Scientist: A single lysine stands among several aspartates at this site on the calponin-homology domain of human dystonin. The target sequence is: MSAKERLLLWTQQATEGYAGIRCENFTTCWRDGKLFNAIIHKYRPDLIDMNTVAVQSNLANLEHAFYVAEKIGVIRLLDPEDVDVSSPDEKSVITYVSSLYDAFP

The starting 72-residue minibinder is: MSEVYEKALAIVQKHAGENGKKLTEEVADAAIEEAVREIATGIPSEKVVRRLVKYLMIQEYQKRGLPVDLNQ

Here is the predicted structure of the unmutated complex.
């Protein structure tokens, strides 16, 4: 199994049970910011309110996830404007998600 | 690790080994510019590479117990 495939599997496992979440790629599935917040919530449910995430705009979700992740040591490699596009850069998303993977047990 | 991260780290370790007394803006810029040429395919990829390499250079010099002298 490739490193990319293993990272995608981790993401799918971490977000299992979260409503409205599809995790099939490292591009379009991340656009609405719900995946980033769900991963953080999985390991730090005290830092994320998933009820708010469900109704916020894409840019607001992305900013919130990146802000919270930075406070717990995940370098801010991406801005919301990089991800809320029709085809986010796959390698950039993989690099950031790898940093999330490294930050949690 | 992502392919981007692995390539960035290799470049960082090379520059820290070759230029290795102190992390200055010139040393960081040399590593960053090489990483952009070797790794980046466009914006935001270039932005990601620049941010990652700067972070990794700081981490590497700190691990080696060497001074970091960046103007920021």
């Amino acid at each position: 199994m490739s490193a990319k495939e293993r990272l995608l599997l981790w993401t799918q496992q971490a977000t299992e049970g979260y409503a409205g979440i599809r995790c099939e790629n490292f591009t379009t599935c991340w656009r609405d910011g719900k995946l980033f917040n769900a991963i953080i919530h999985k390991y730090r449910p005290d830092l994320i309110d998933m009820n708010t995430v469900a109704v916020q705009s894409n840019l607001a979700n992305l900013e919130h996830a990146f802000y919270v992740a930075e406070k717990i040591g995940v370098i801010r490699l991406l801005d919301p404007e990089d991800v809320d596009v029709s085809s986010p850069d796959e390698k950039s998303v993989i690099t950031y998600v790898s940093s999330l993977y490294d930050a949690f047990p | 690790m992502s392919e981007v991260y692995e390539k960035a780290l290799a470049i960082v370790q090379k520059h820290a080994g070759e230029n290795g007394k102190k992390l200055t803006e010139e040393v960081a810029d040399a590593a960053i510019e090489e990483a952009v040429r070797e790794i980046a395919t466009g914006i935001p990829s270039e932005k990601v590479v620049r941010r990652l390499v700067k972070y990794l250079m700081i981490q590497e010099y700190q691990k080696r117990g060497l001074p970091v002298d960046l103007n920021q």

Colleague: All structures and binding effects here are computed predictions, with no experimental measurements behind them. Each round is compared with the reference, the best design so far.

Scientist: The first round is S45L+Y55H, in binder helix 3. S45 grazes target D89 and S92, and Y55 rests against target I75. What happens?

Colleague: Predicted binding is about the same, so the start remains the reference. Neither new residue holds a contact, and the binder sits differently, which clouds interpretation.

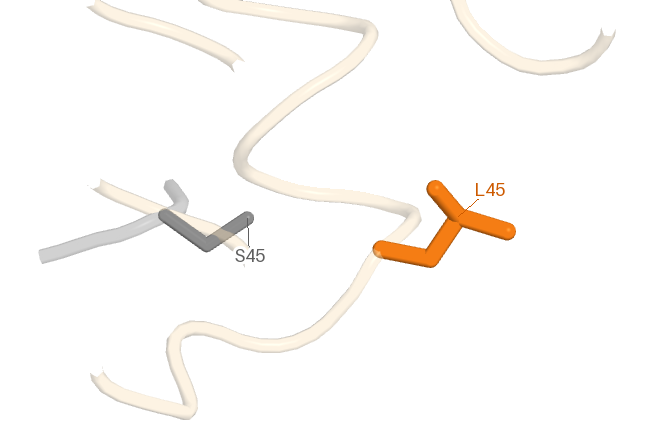
S45L, with the old binder overlaid on the new pose; close-ups show old side chains in gray, new ones in orange and any target residues in blue. Here and below, any dashes link polar atoms that lie close in one sampled model; the text goes by what most predictions agree on, which may be fewer bonds.

Scientist: What about E6K+A10K in helix 1, where neither original residue engages the target?

Colleague: It probably underperforms in silico and is dropped. Neither lysine makes a lasting contact. Binder S2 loses its hydrogen bond to target T95, but the cause is unclear.

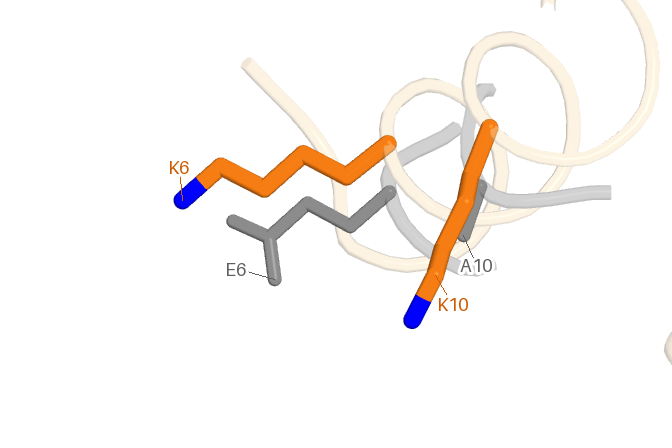
E6K+A10K, with no target residue near enough to show.

Scientist: And P44V+Y55H? P44, in helix 3, lies against target D82 and D89, and Y55 against I75.

Colleague: This is expected to be a far stronger binder and becomes the reference. V44 touches D82, H55 keeps I75, and binder E3 gains a salt bridge to target K91. Valine may seat the helix better than rigid proline, though the mutations aren't separated here.

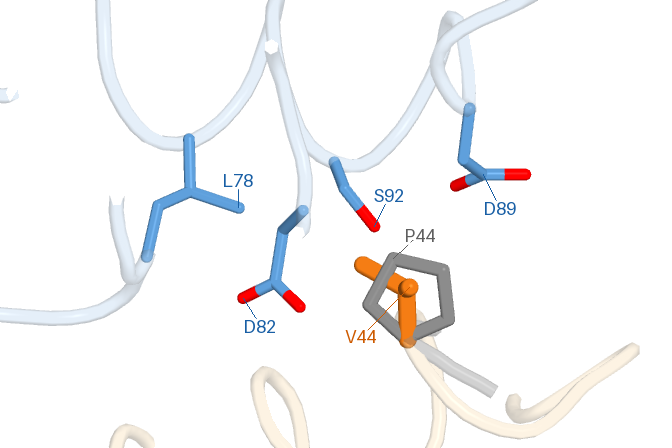
P44V beside target L78, D82, D89 and S92.

Scientist: Next is V4L+L52I. V4 contacts target K91, while L52 only brushes target I75, L77 and T95.

Colleague: It roughly ties in silico and isn't kept. I52 settles against L77, but L4 only skims K91 and the binder's E3 bridge disappears, so gains and losses may cancel.

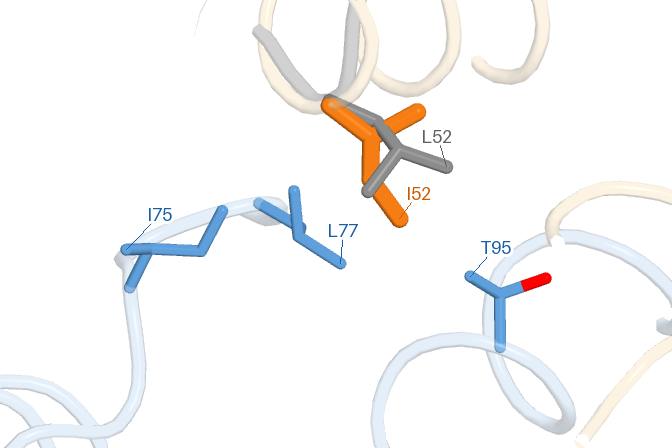
L52I beside target I75, L77 and T95.

Scientist: How does E6K+V44P fare? E6 has no regular partner, and V44 leans on target D82.

Colleague: It is expected to be a far weaker binder, so valine stays. P44 touches target D82 and D89, but the binder loses E3's bridge and V48's contact with target L78. Proline is the likelier cause, although E6K may contribute.

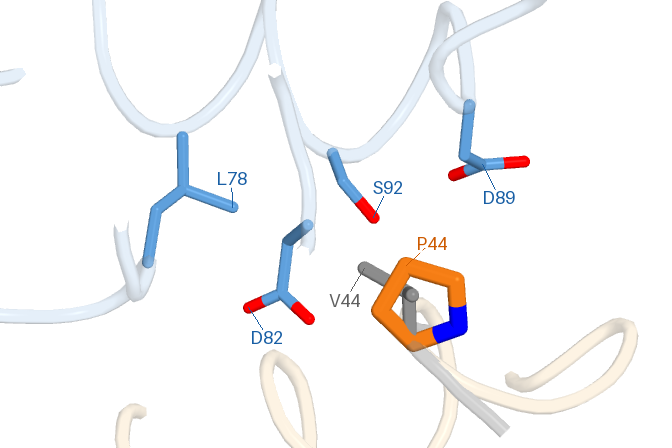
V44P beside target L78, D82, D89 and S92.

Scientist: What of G42N+S45L? Loop residue G42 holds no contact, and S45 just reaches target D89 and S92.

Colleague: The pair outperforms the reference in silico and is carried forward. N42 hydrogen-bonds to D89, while L45 lies against target K91 and makes a backbone hydrogen bond to S92. Both could help: an amide can donate to a carboxylate, and leucine suits lysine's hydrocarbon stem.

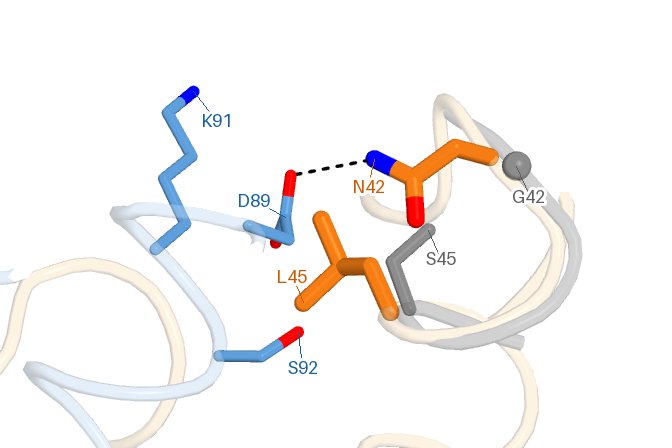
G42N+S45L beside target D89, K91 and S92.

Scientist: Then V44Y+H55F? V44 now touches target D82 and D89, and H55 touches I75.

Colleague: Expected binding hardly moves, and the reference stands. Y44 meets D82 and F55 meets I75, suggesting that both positions accept a large ring without profiting from it.

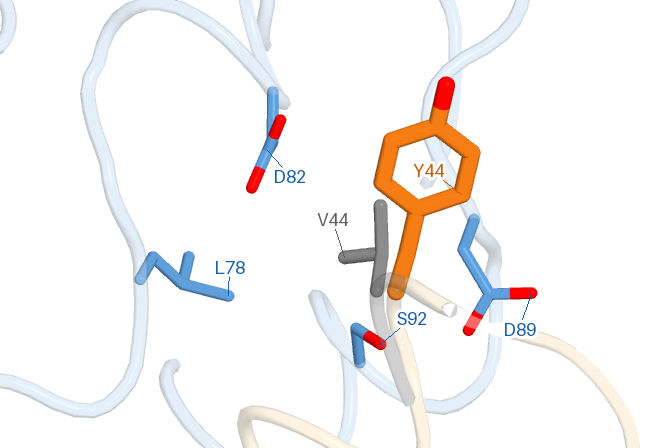
V44Y beside target L78, D82, D89 and S92.

Scientist: Consider R51K+H55M. R51 forms a salt bridge with target D79, lies on L77 and hydrogen-bonds to the R76 backbone. H55 contacts target I75.

Colleague: The two designs are about level in silico, so neither mutation is adopted. K51 keeps D79 and L77 without the backbone bond, and M55 covers I75. A positive charge on a long stem may be enough at 51.

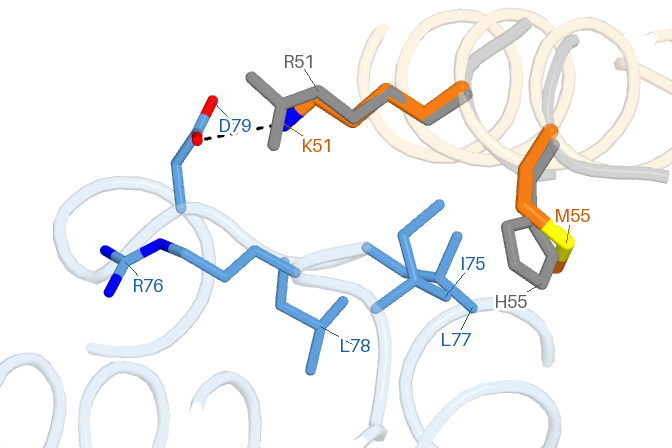
R51K+H55M beside target I75, R76, L77, L78 and D79.

Scientist: What does N42E+H55M do, given N42's hydrogen bond to target D89 and H55's contact with I75?

Colleague: It underperforms by a wide margin in silico and is discarded. E42 pairs with target K91 instead, binder V44 shifts from target D82 to K91, and M55 retains I75. Since methionine is tolerated in the previous round, the acid plausibly pulls this region out of place despite its new salt bridge.

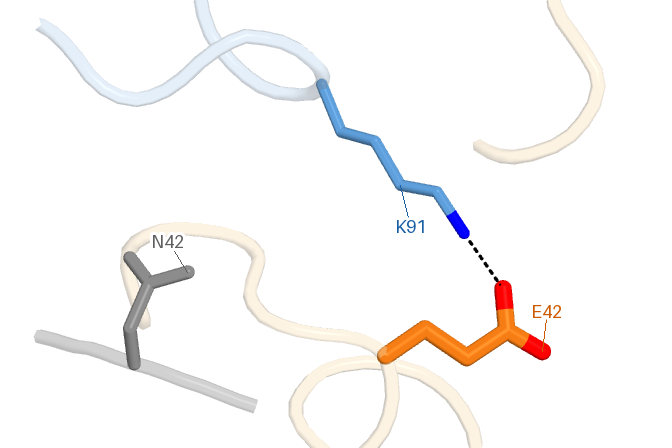
N42E beside target K91, with the old binder overlaid on the new pose.

Scientist: And M1S+N42R? M1 grazes target S98 and D102, and N42 bonds to D89.

Colleague: A much weaker binder is expected, so the reference holds. S1 makes only glancing contacts, R42 scarcely reaches D89, and binder V44 loses touch with it. Opposite charge apparently cannot replace a well-placed short amide, though M1S isn't ruled out.

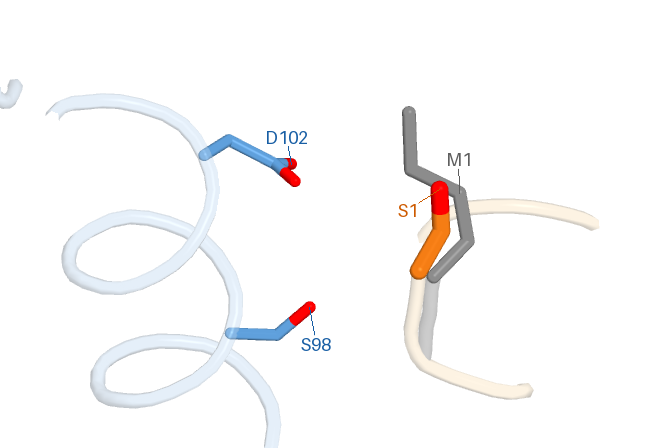
M1S beside target S98 and D102.

Scientist: Next comes L52Y+H55G. L52 skims target I75, L77 and T95, while H55 rests on I75.

Colleague: Predicted binding is essentially unchanged, and the pair is set aside. Y52 presses against all three residues, while G55 nearly loses I75. The added ring may compensate for the one removed.

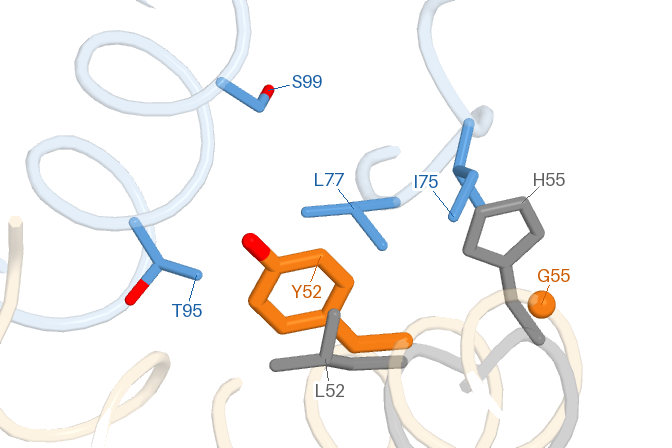
L52Y+H55G beside target I75, L77, T95 and S99.

Scientist: What about Y5Q+L70V? Neither Y5 in helix 1 nor L70 in a loop has a stable target partner.

Colleague: It slightly outperforms the reference in silico and replaces it. Q5 hydrogen-bonds to target S98 and S99, while V70 stays unengaged and binder S2 loses its bond to T95. Glutamine's amide suits serine hydroxyls, making it the likelier contributor.

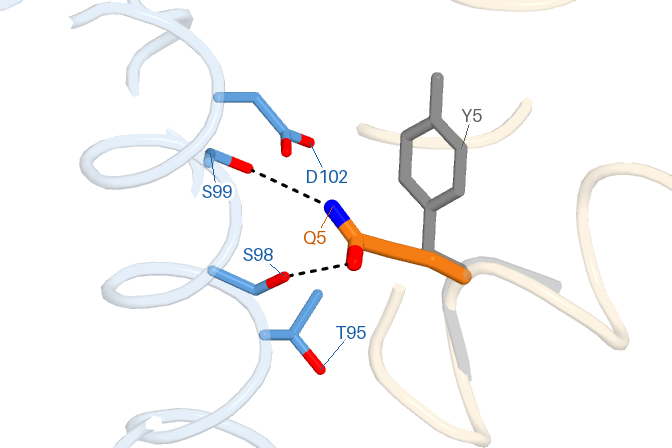
Y5Q beside target T95, S98, S99 and D102.

Scientist: Now N42D+R51W. N42 bonds to target D89, and R51 engages target R76, L77 and D79.

Colleague: This is expected to be a weaker binder and isn't retained. D42 puts negative charge against D89, while W51 loses the D79 bridge and only brushes target I75 and L77. Either change could account for the decline.

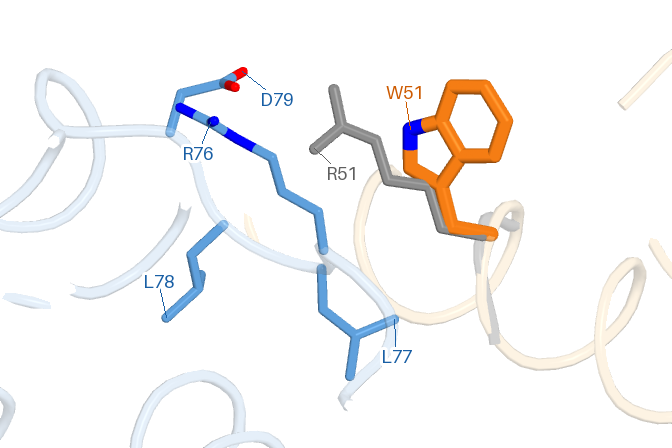
R51W beside target R76, L77, L78 and D79.

Scientist: How about K7E+H55Y? K7 has no lasting contact, and H55 sits against target I75.

Colleague: It performs comparably in silico, leaving the reference in place. E7 finds no partner, and Y55 keeps I75. That suggests the earlier gain from P44V+Y55H comes mainly from position 44.

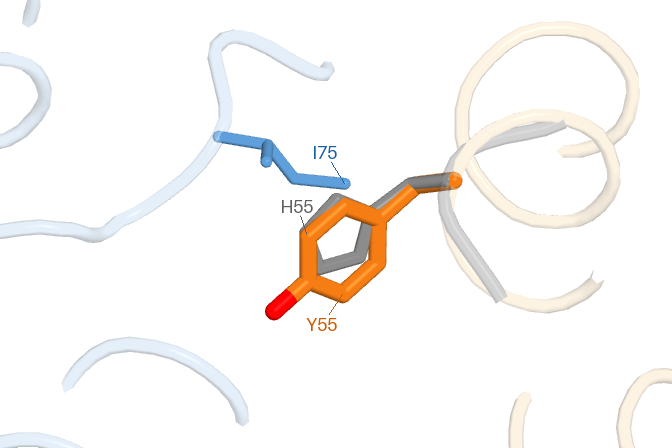
H55Y beside target I75.

Scientist: And N42G+L45S? N42 bonds to target D89, and L45 engages target K91 and S92.

Colleague: It underperforms in silico, so N42 and L45 stay. G42 lets go of D89, and S45 merely grazes D89 and S92. This supports the pair's value without showing which residue matters more.

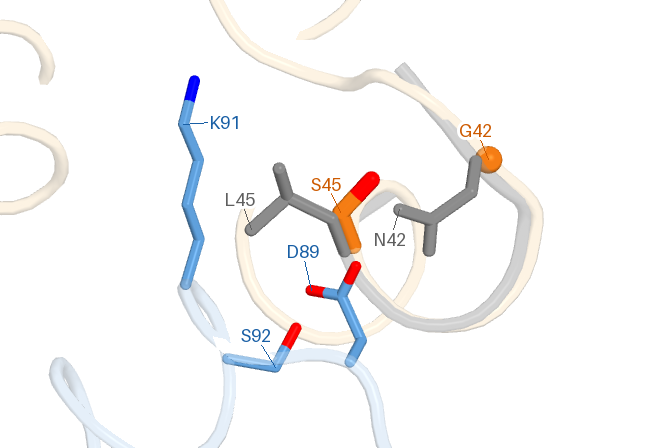
N42G+L45S beside target D89, K91 and S92.

Scientist: What happens with N42G+V44P, where N42 bonds to target D89 and V44 rests on D82?

Colleague: A far weaker binder is expected, and it is rejected. Neither new residue keeps a contact, and the binder adopts another pose. Together, these positions probably help locate helix 3 on the target.

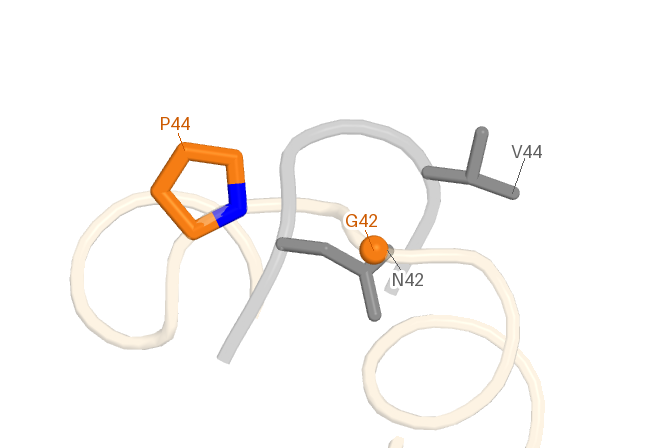
N42G+V44P, with the old binder overlaid on the new pose and no target residue near enough to show.

Scientist: Which design ranks best overall?

Colleague: The one carrying Y5Q+G42N+P44V+S45L+Y55H+L70V, which is expected to be a far stronger binder than the start. Its sequence is: MSEVQEKALAIVQKHAGENGKKLTEEVADAAIEEAVREIATNIVLEKVVRRLVKHLMIQEYQKRGLPVDVNQ

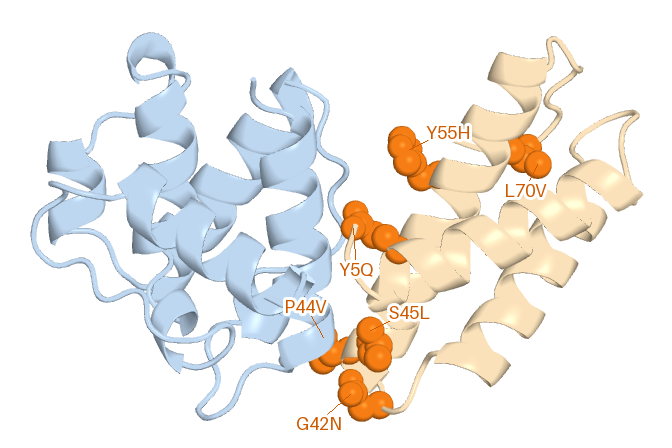
The final complex, with the target pale blue, the binder pale orange and side chains that differ from the start as orange spheres.

Scientist: So what does this target want from a binder?

Colleague: The predictions favor an interface carried by helix 3 and the loop before it. They prefer a short neutral amide at 42 for target D89, valine or tyrosine at 44 against D82, and, alongside N42, leucine at 45 against K91. Binder V48, never varied, nestles among target L77, L78, S92 and T95. Arginine or lysine at 51 pairs with target D79.

In helix 1, binder E3 and V4 meet target K91, and glutamine at 5 may add a little through target S98 and S99. Position 55, beside target I75, accepts varied side chains. Although every mutation comes paired with another, the predictions argue against proline at 44, against glycine, acids or arginine at 42, and possibly against tryptophan at 51.